# Shaping a minibinder for a DprA winged helix domain

The target is a DprA winged helix domain-containing protein from Bacteroidales.

Target sequence: MNYANLDRLKILDYLERCGNEASVIDIITYSGAEKLRVYSLITKMELNGEIKVLERTSFGAPTYVKII

Starting minibinder: MKRIKEFEVKDGENLEYPLDKDNIYLIVDPFDEDDEETLFIAINLKTGEMKAKVYKASKGDGEIYLDLGNYKVHAKIKKEKDGVKVKLEVYEKQ

Backbone model:
Amino acid sequence: MNYANLDRLKILDYLERCGNEASVIDIITYSGAEKLRVYSLITKMELNGEIKVLERTSFGAPTYVKII
Amino acid sequence: MKRIKEFEVKDGENLEYPLDKDNIYLIVDPFDEDDEETLFIAINLKTGEMKAKVYKASKGDGEIYLDLGNYKVHAKIKKEKDGVKVKLEVYEKQ
């Protein structure tokens, strides 16, 4: 079983329901994906061009993302 | 600087490891759509500080460093036939 792939789908499903963009806190809270895996999946999806990080903390962590 | 932890991660394994009580985590996560790549993340969940680096297996043997807060992570990557083997050393500033 590939839990990372399931959590990737949960993140994308949540974003779609939210109009293709949402805060990372809301993704962690409501998507059902595991919190640390959200950060790694967001990073992977950004690297693959599937999402864009619109906001980050001043220290680097993504806070708001959209589907490309 | 004092070495506080040392471990090994093989291809096909994920690591999510707490570096201290303040919610600083080390994530080592292989991912691959076209090339074998390993993602290294150090993240402080309280402050939102995050550092990330990617290592491609096509580069062969190598090493990477991540610095976050009082921690430094040194990863030695050894290319193997089907991926990488990563030896990690974690250091804490005194």

All structures and binding effects described here are computed, not measured.

## Around the target's Leu36 and Arg37

Given E16L, the model would expect diminished binding relative to the starting design. The binder's Glu16, on strand 2, rests against the target's Leu36 and near the like-charged Glu34. Leucine would remove that repulsion, yet the variant cannot be reliably placed on the target, so its contacts offer no explanation. The starting design remains the running best.

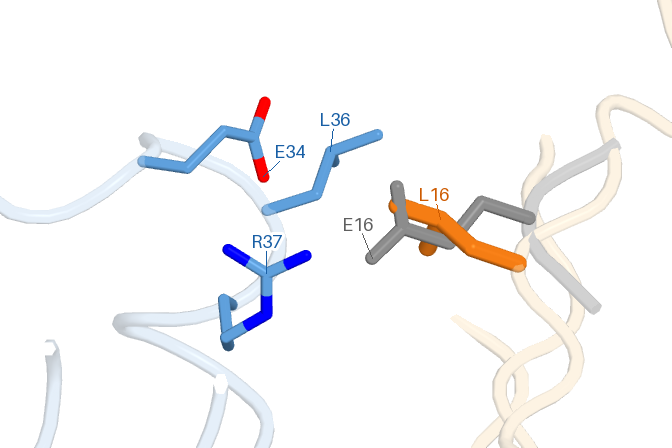
E16L beside the target's Glu34, Leu36 and Arg37, with the old side chain in gray, the new one in orange and target residues in blue. The close-ups each come from a single predicted structure, whose polar contacts are dashed; the description keeps to bonds found in a majority of the models.

Predicted binding to the target under N14Y is improved. The binder's Asn14 sits in a loop with no consistent partner, whereas Tyr14 lies against the target's Arg37. An aromatic ring offers a broad surface for arginine's long side chain and flat, charged tip, which probably explains the gain. This variant becomes the running best.

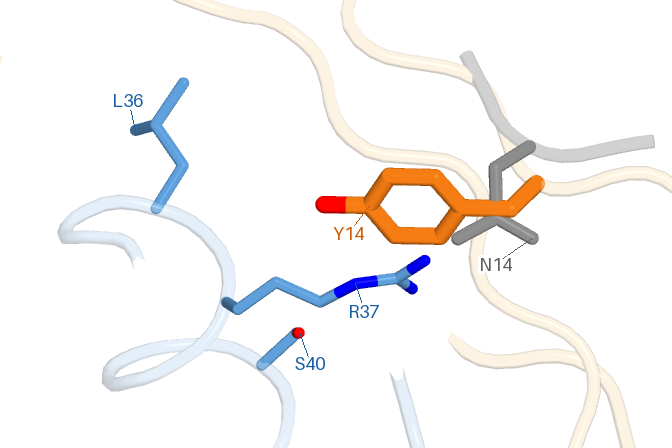
N14Y with the target's Leu36, Arg37 and Ser40.

## The target's Phe59 loop and Lys44

The T47I variant is predicted to bind the target about as well as the running best. The binder's Thr47, in a loop, only grazes the target's Phe59, and isoleucine merely brushes Thr57 and Phe59. Elsewhere, the binder's Ile41 gains contact with the target's Thr43, while the binder's Pro30 loses a backbone hydrogen bond to the target's Lys44. The replacement is not kept.

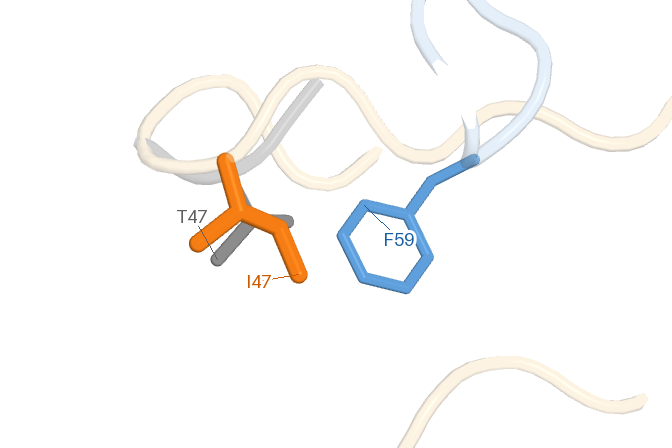
T47I next to the target's Phe59.

The computed binding outcome for M50I, with the running best as the point of comparison, is a large loss. Met50, on the binder's strand 5, forms a backbone-to-backbone hydrogen bond with the target's Phe59 and nestles against Ala61 and Pro62. With isoleucine, no dependable bound arrangement emerges. Both residues are hydrophobic, so methionine's reach and flexibility may be what counts. Met50 stays.

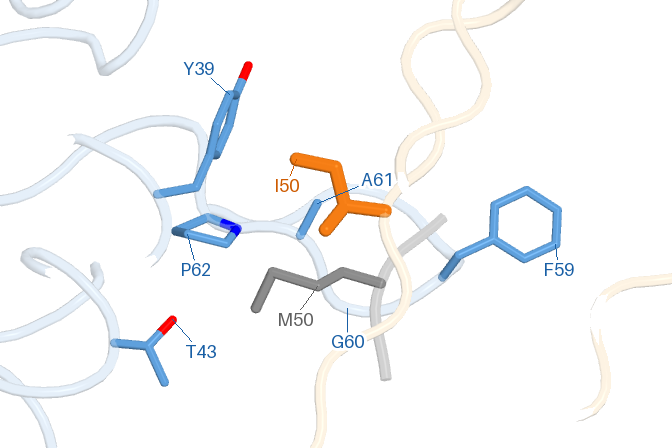
M50I with the target's Tyr39, Thr43 and Phe59 through Pro62.

F31S vs. the running best: equivalent in predicted binding. The binder's loop residue Phe31 leans on the target's Lys44, which serine hardly reaches. The ring seems dispensable in this setting, but removing it brings no advantage, and Phe31 is retained.

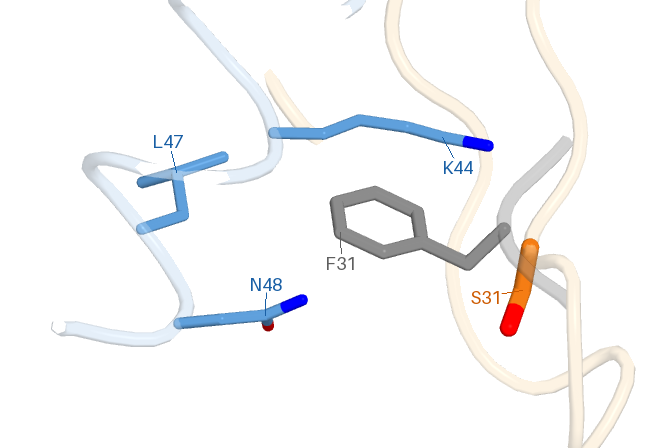
F31S near the target's Lys44, Leu47 and Asn48.

Given M50A, the model would expect greatly diminished binding. The variant has no trustworthy position on the target. Alanine could in principle make the same backbone hydrogen bond as methionine, which suggests that the side chain's fit against the target's Ala61 and Pro62 matters too. The replacement is dropped.

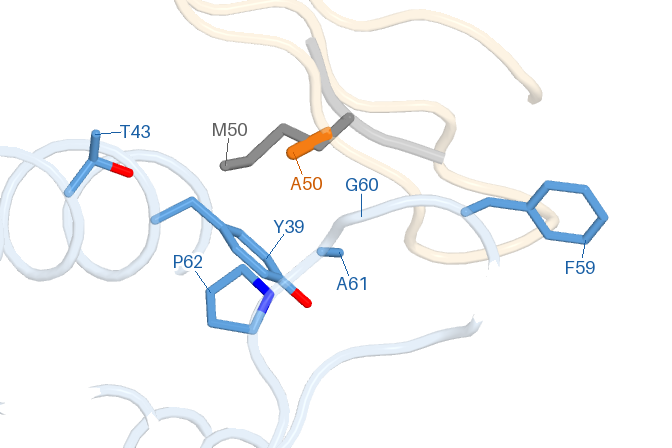
M50A laid onto the earlier design's pose, with the target's Tyr39, Thr43 and Phe59 through Pro62.

## The binder's strands, on and off the interface

Modelled binding to the target under D67E is preserved. On the binder's strand 6, neither aspartate nor glutamate holds a contact with the target, and the charge stays the same. The running best keeps Asp67.

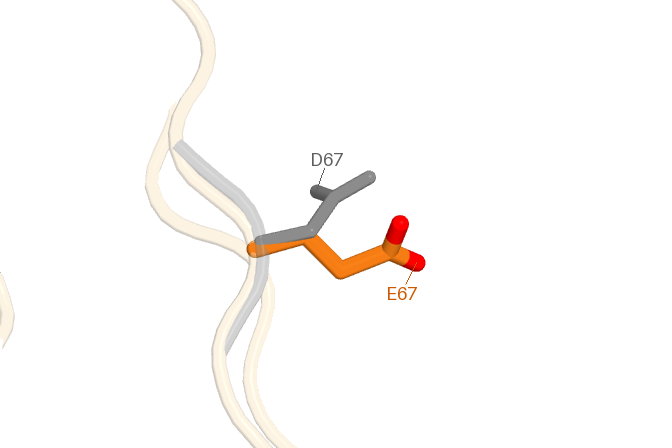
D67E, with no target residue close enough to be drawn.

The L39A variant is expected to bind the target less avidly than the running best. Leu39, on the binder's strand 4, fits against the target's Thr43 and Lys44, and alanine retains only the Lys44 contact. The binder's Met50 and Val54 gain contacts with the target's Tyr39 and Leu47, respectively, but its Phe31 and Leu45 lose theirs with the target's Lys44 and Tyr39. A smaller side chain may let the binder settle into a poorer fit. Leu39 stays.

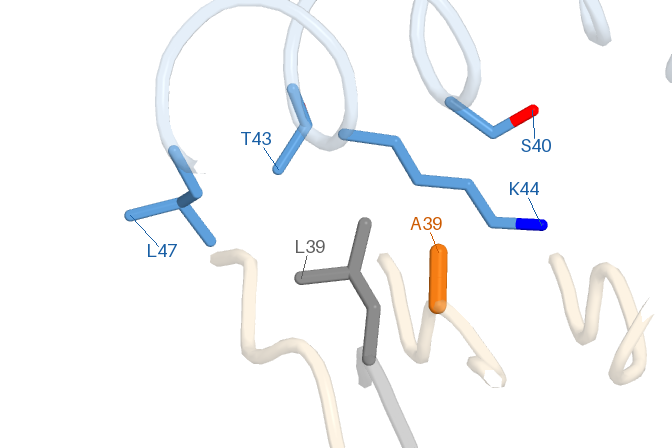
L39A facing the target's Ser40, Thr43, Lys44 and Leu47.

The predicted binding outcome for I24S, set against the running best, is a gain. Position 24 lies on the binder's strand 3, where neither isoleucine nor the smaller, polar serine consistently meets the target. The contacts do not explain the result, though an indirect effect on the binder's sheet is conceivable. The running best now carries N14Y and I24S.

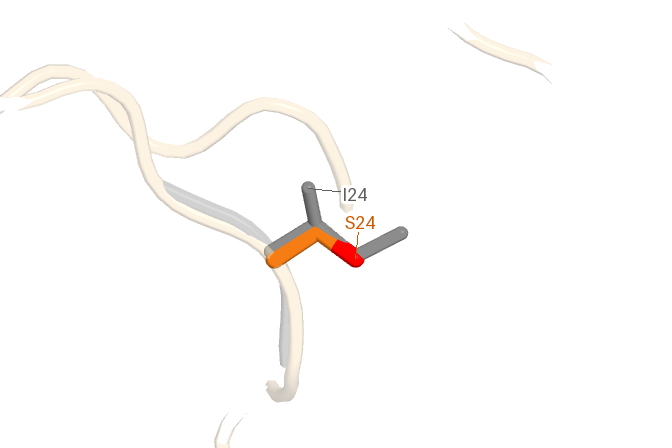
I24S, with no target residue near enough to appear.

## Along the target helix around Ser40

Y14Q vs. the running best: weaker predicted binding. Glutamine still lies against the target's Arg37 and adds a hydrogen bond to Ser40. However, the binder's Asp29 loses both its hydrogen bond and its packing with that serine, and the binder's Pro30 loses its backbone hydrogen bond to the target's Lys44. The new bond appears to come at the expense of existing ones, and Tyr14 is retained.

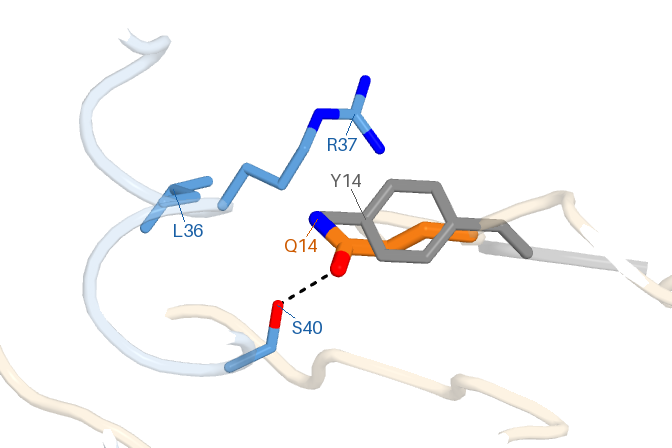
Y14Q with the target's Leu36, Arg37 and Ser40.

Given L39Q, the model would expect sharply diminished binding. In the running best, the binder's Leu39 rests on the target's Thr43. Glutamine keeps that contact and hydrogen bonds to both the side chain and backbone of the target's Ser40. Meanwhile, the target's Lys44 loses its salt bridge and packing with the binder's Asp29, along with its hydrogen bond to Pro30. A polar amide probably suits this spot poorly and disturbs the neighboring pairs. The variant is set aside.

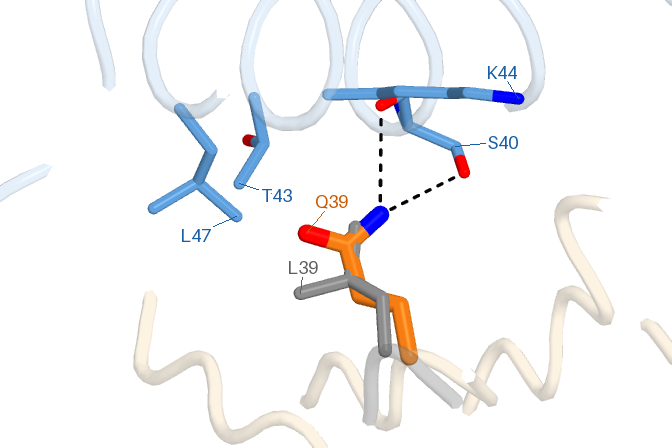
L39Q beside the target's Ser40, Thr43, Lys44 and Leu47.

Computed binding to the target under D29W is severely impaired. Asp29, on the binder's strand 3, hydrogen bonds to the target's Ser40 and forms a salt bridge with Lys44. Tryptophan spreads across the target's Ala4, Ser40, Leu41 and Lys44 but makes neither polar interaction. The binder's Tyr14 and Ile27 pick up contacts with the target's Ser40, while Ile27 leaves the target's Leu36 and the binder's Pro30 loses its backbone bond. Broader contact seems a poor substitute for matched charge and hydrogen bonding, so Asp29 stays.

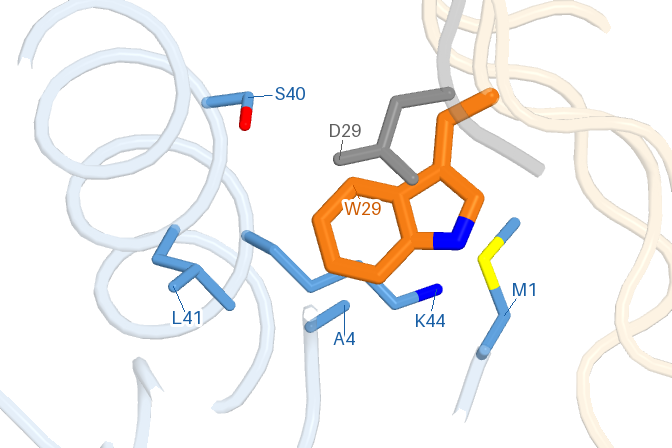
D29W among the target's Met1, Ala4, Ser40, Leu41 and Lys44.

The E16L variant, now built on N14Y and I24S, is predicted to bind less avidly than the running best. Leucine rests on the target's Leu36 as glutamate did, and the repulsion with Glu34 is gone. New hydrogen bonds link the binder's Gly12 backbone to the target's Arg37 and the binder's Tyr14 to the target's Glu34. But the binder's Asp29 switches its salt bridge from the target's Lys44 to Arg37, and Lys44 also loses its bond to the binder's Pro30. That rearrangement may outweigh the relief of repulsion. Glu16 is kept.

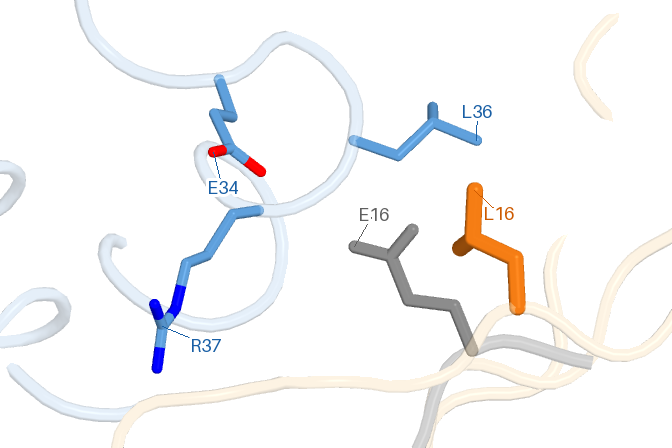
E16L with the target's Glu34, Leu36 and Arg37.

The modelled binding outcome for L39A, compared with the current running best, is a large loss. Alanine gives up leucine's contact with the target's Thr43 and only skims Lys44. The binder's Val54 again reaches the target's Leu47, apparently without making up for the missing bulk. Leu39 remains.

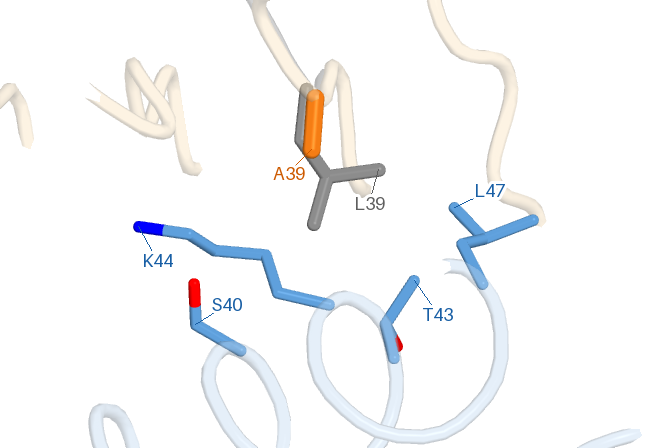
L39A near the target's Ser40, Thr43, Lys44 and Leu47.

L39F vs. the running best: much weaker predicted binding. Phenylalanine keeps the contact with the target's Thr43 and extends to Leu47. Yet the binder's Asp29 no longer fits snugly against the target's Ser40, and the binder's Pro30 loses its hydrogen bond to the target's Lys44. The ring may be too bulky to let its neighbors seat properly, and it is not adopted.

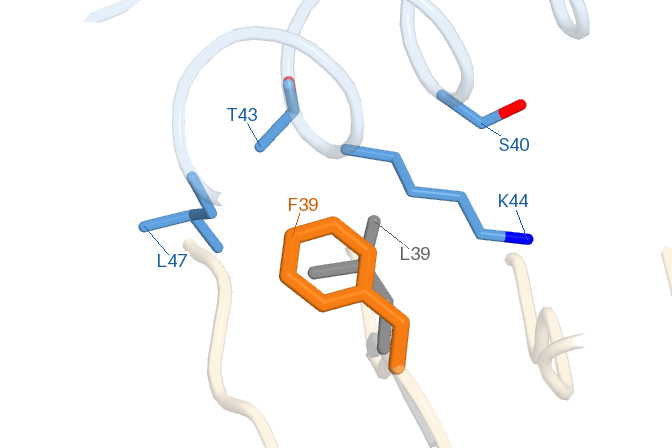
L39F against the target's Ser40, Thr43, Lys44 and Leu47.

## The binder's strand 5 and Phe31 loop

Given M50I on top of N14Y and I24S, the model would expect greatly diminished binding. As before, no reliable complex is predicted. Isoleucine branches close to the backbone and may be unable to reproduce methionine's fit against the target's Ala61 and Pro62. The running best is unchanged.

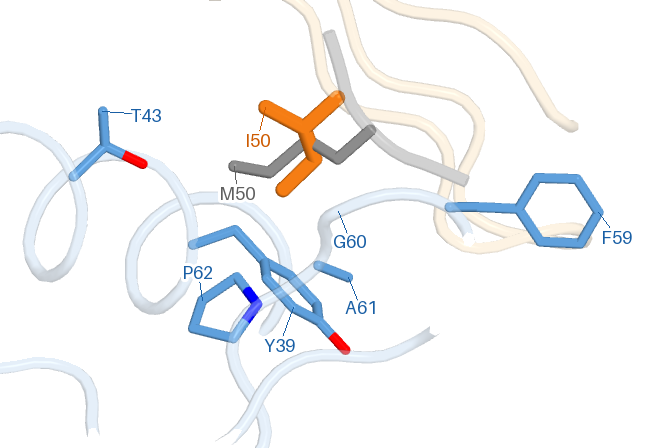
M50I beside the target's Tyr39, Thr43 and Phe59 through Pro62.

Predicted binding to the target under M50P is severely impaired. This variant also lacks a convincing bound arrangement. Proline has neither methionine's reach nor a backbone amide hydrogen, and it tends to distort strands, so it could upset both the packing and the backbone pairing with the target's Phe59. Met50 is retained.

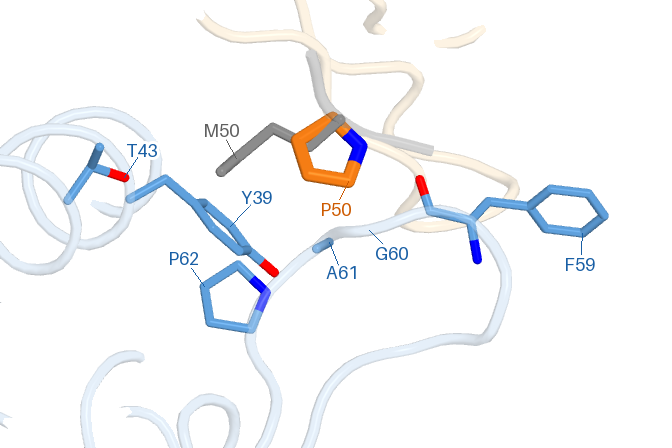
M50P laid onto the earlier design's pose, with the target's Tyr39, Thr43 and Phe59 through Pro62.

The F31I variant is expected to bind the target less avidly than the running best. Isoleucine makes only glancing contact with the target's Lys44, where phenylalanine rested. The binder's Tyr14 gains hydrogen bonds to the backbone of the target's Leu36 and Arg37, while the binder's Asp29 loses its packing against the target's Ser40. Since serine was tolerated here in an earlier design, the cause may be isoleucine's branched shape or these shifts more than the missing ring. Phe31 stays.

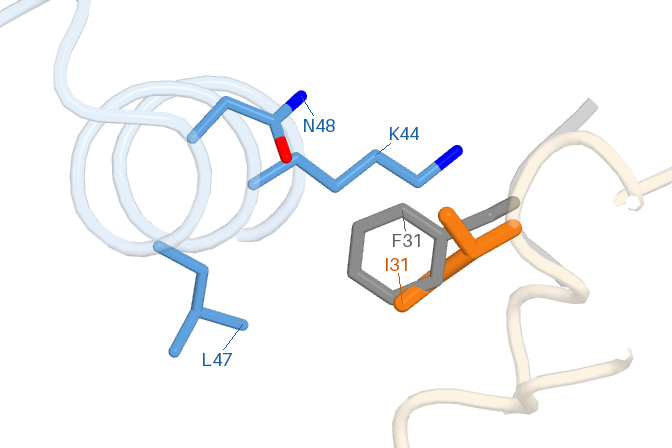
F31I with the target's Lys44, Leu47 and Asn48.

The computed binding outcome for A52D, relative to the running best, is a loss. Ala52, on the binder's strand 5, just brushes the target's Thr43, whereas aspartate presses against it. The binder's Tyr14 gains a hydrogen bond to the backbone of the target's Arg37, and the binder's Asp29 again loses its packing against the target's Ser40. Bringing a charge into the interface without a partner may be the cost. The replacement is dropped.

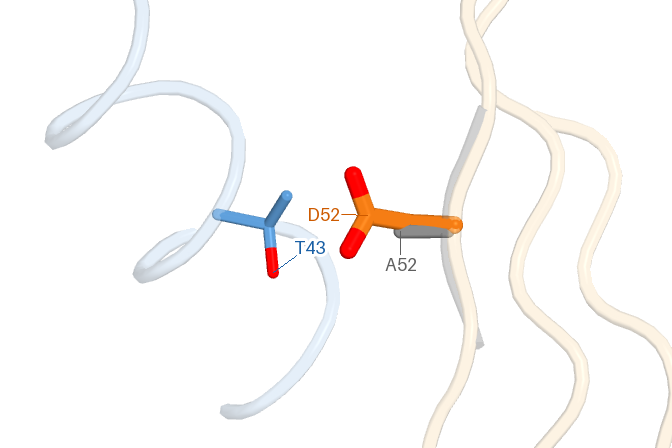
A52D next to the target's Thr43.

## The whole interface

The best design overall carries N14Y and I24S. It is predicted to bind far better than the starting design, and its interface is modelled with confidence.

Final sequence: MKRIKEFEVKDGEYLEYPLDKDNSYLIVDPFDEDDEETLFIAINLKTGEMKAKVYKASKGDGEIYLDLGNYKVHAKIKKEKDGVKVKLEVYEKQ

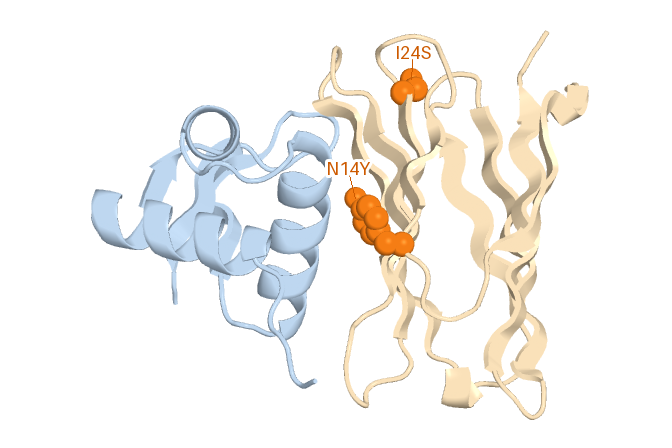
The whole final complex, with the target in pale blue, the binder in pale orange and the side chains changed by N14Y and I24S as orange spheres.

The predictions favor a binder that lays its strands across the target helix running from Lys35 to Asn48 and pairs its backbone with the target's Phe59 loop. At that loop, the binder's Gly48 and Met50 supply the hydrogen bonds, with Glu49 resting on the target's Phe59. Position 50 does best with long, flexible methionine, while isoleucine, alanine and proline all fare far worse.

Along the helix, the predictions favor aspartate at binder position 29, paired with the target's Ser40 and Lys44, and a medium-sized hydrophobic leucine at binder position 39, against the target's Thr43. The binder's Tyr25, Ile27, Ile41, Ile43 and Leu45 cover the target's Lys35, Leu36, Tyr39 and Ser40, though no variant tests them. Elsewhere on the binder, they favor tyrosine at 14 against the target's Arg37, glutamate over leucine at 16 and, for unclear reasons, serine at 24.

The changes to avoid, by these predictions, are shrinking, enlarging or adding polarity to the binder's Leu39, and placing tryptophan at 29, isoleucine at 31 or aspartate at 52. Several variants gain contacts and still lose predicted affinity, so any new contact is best weighed against what it disturbs around the target's Ser40 and Lys44.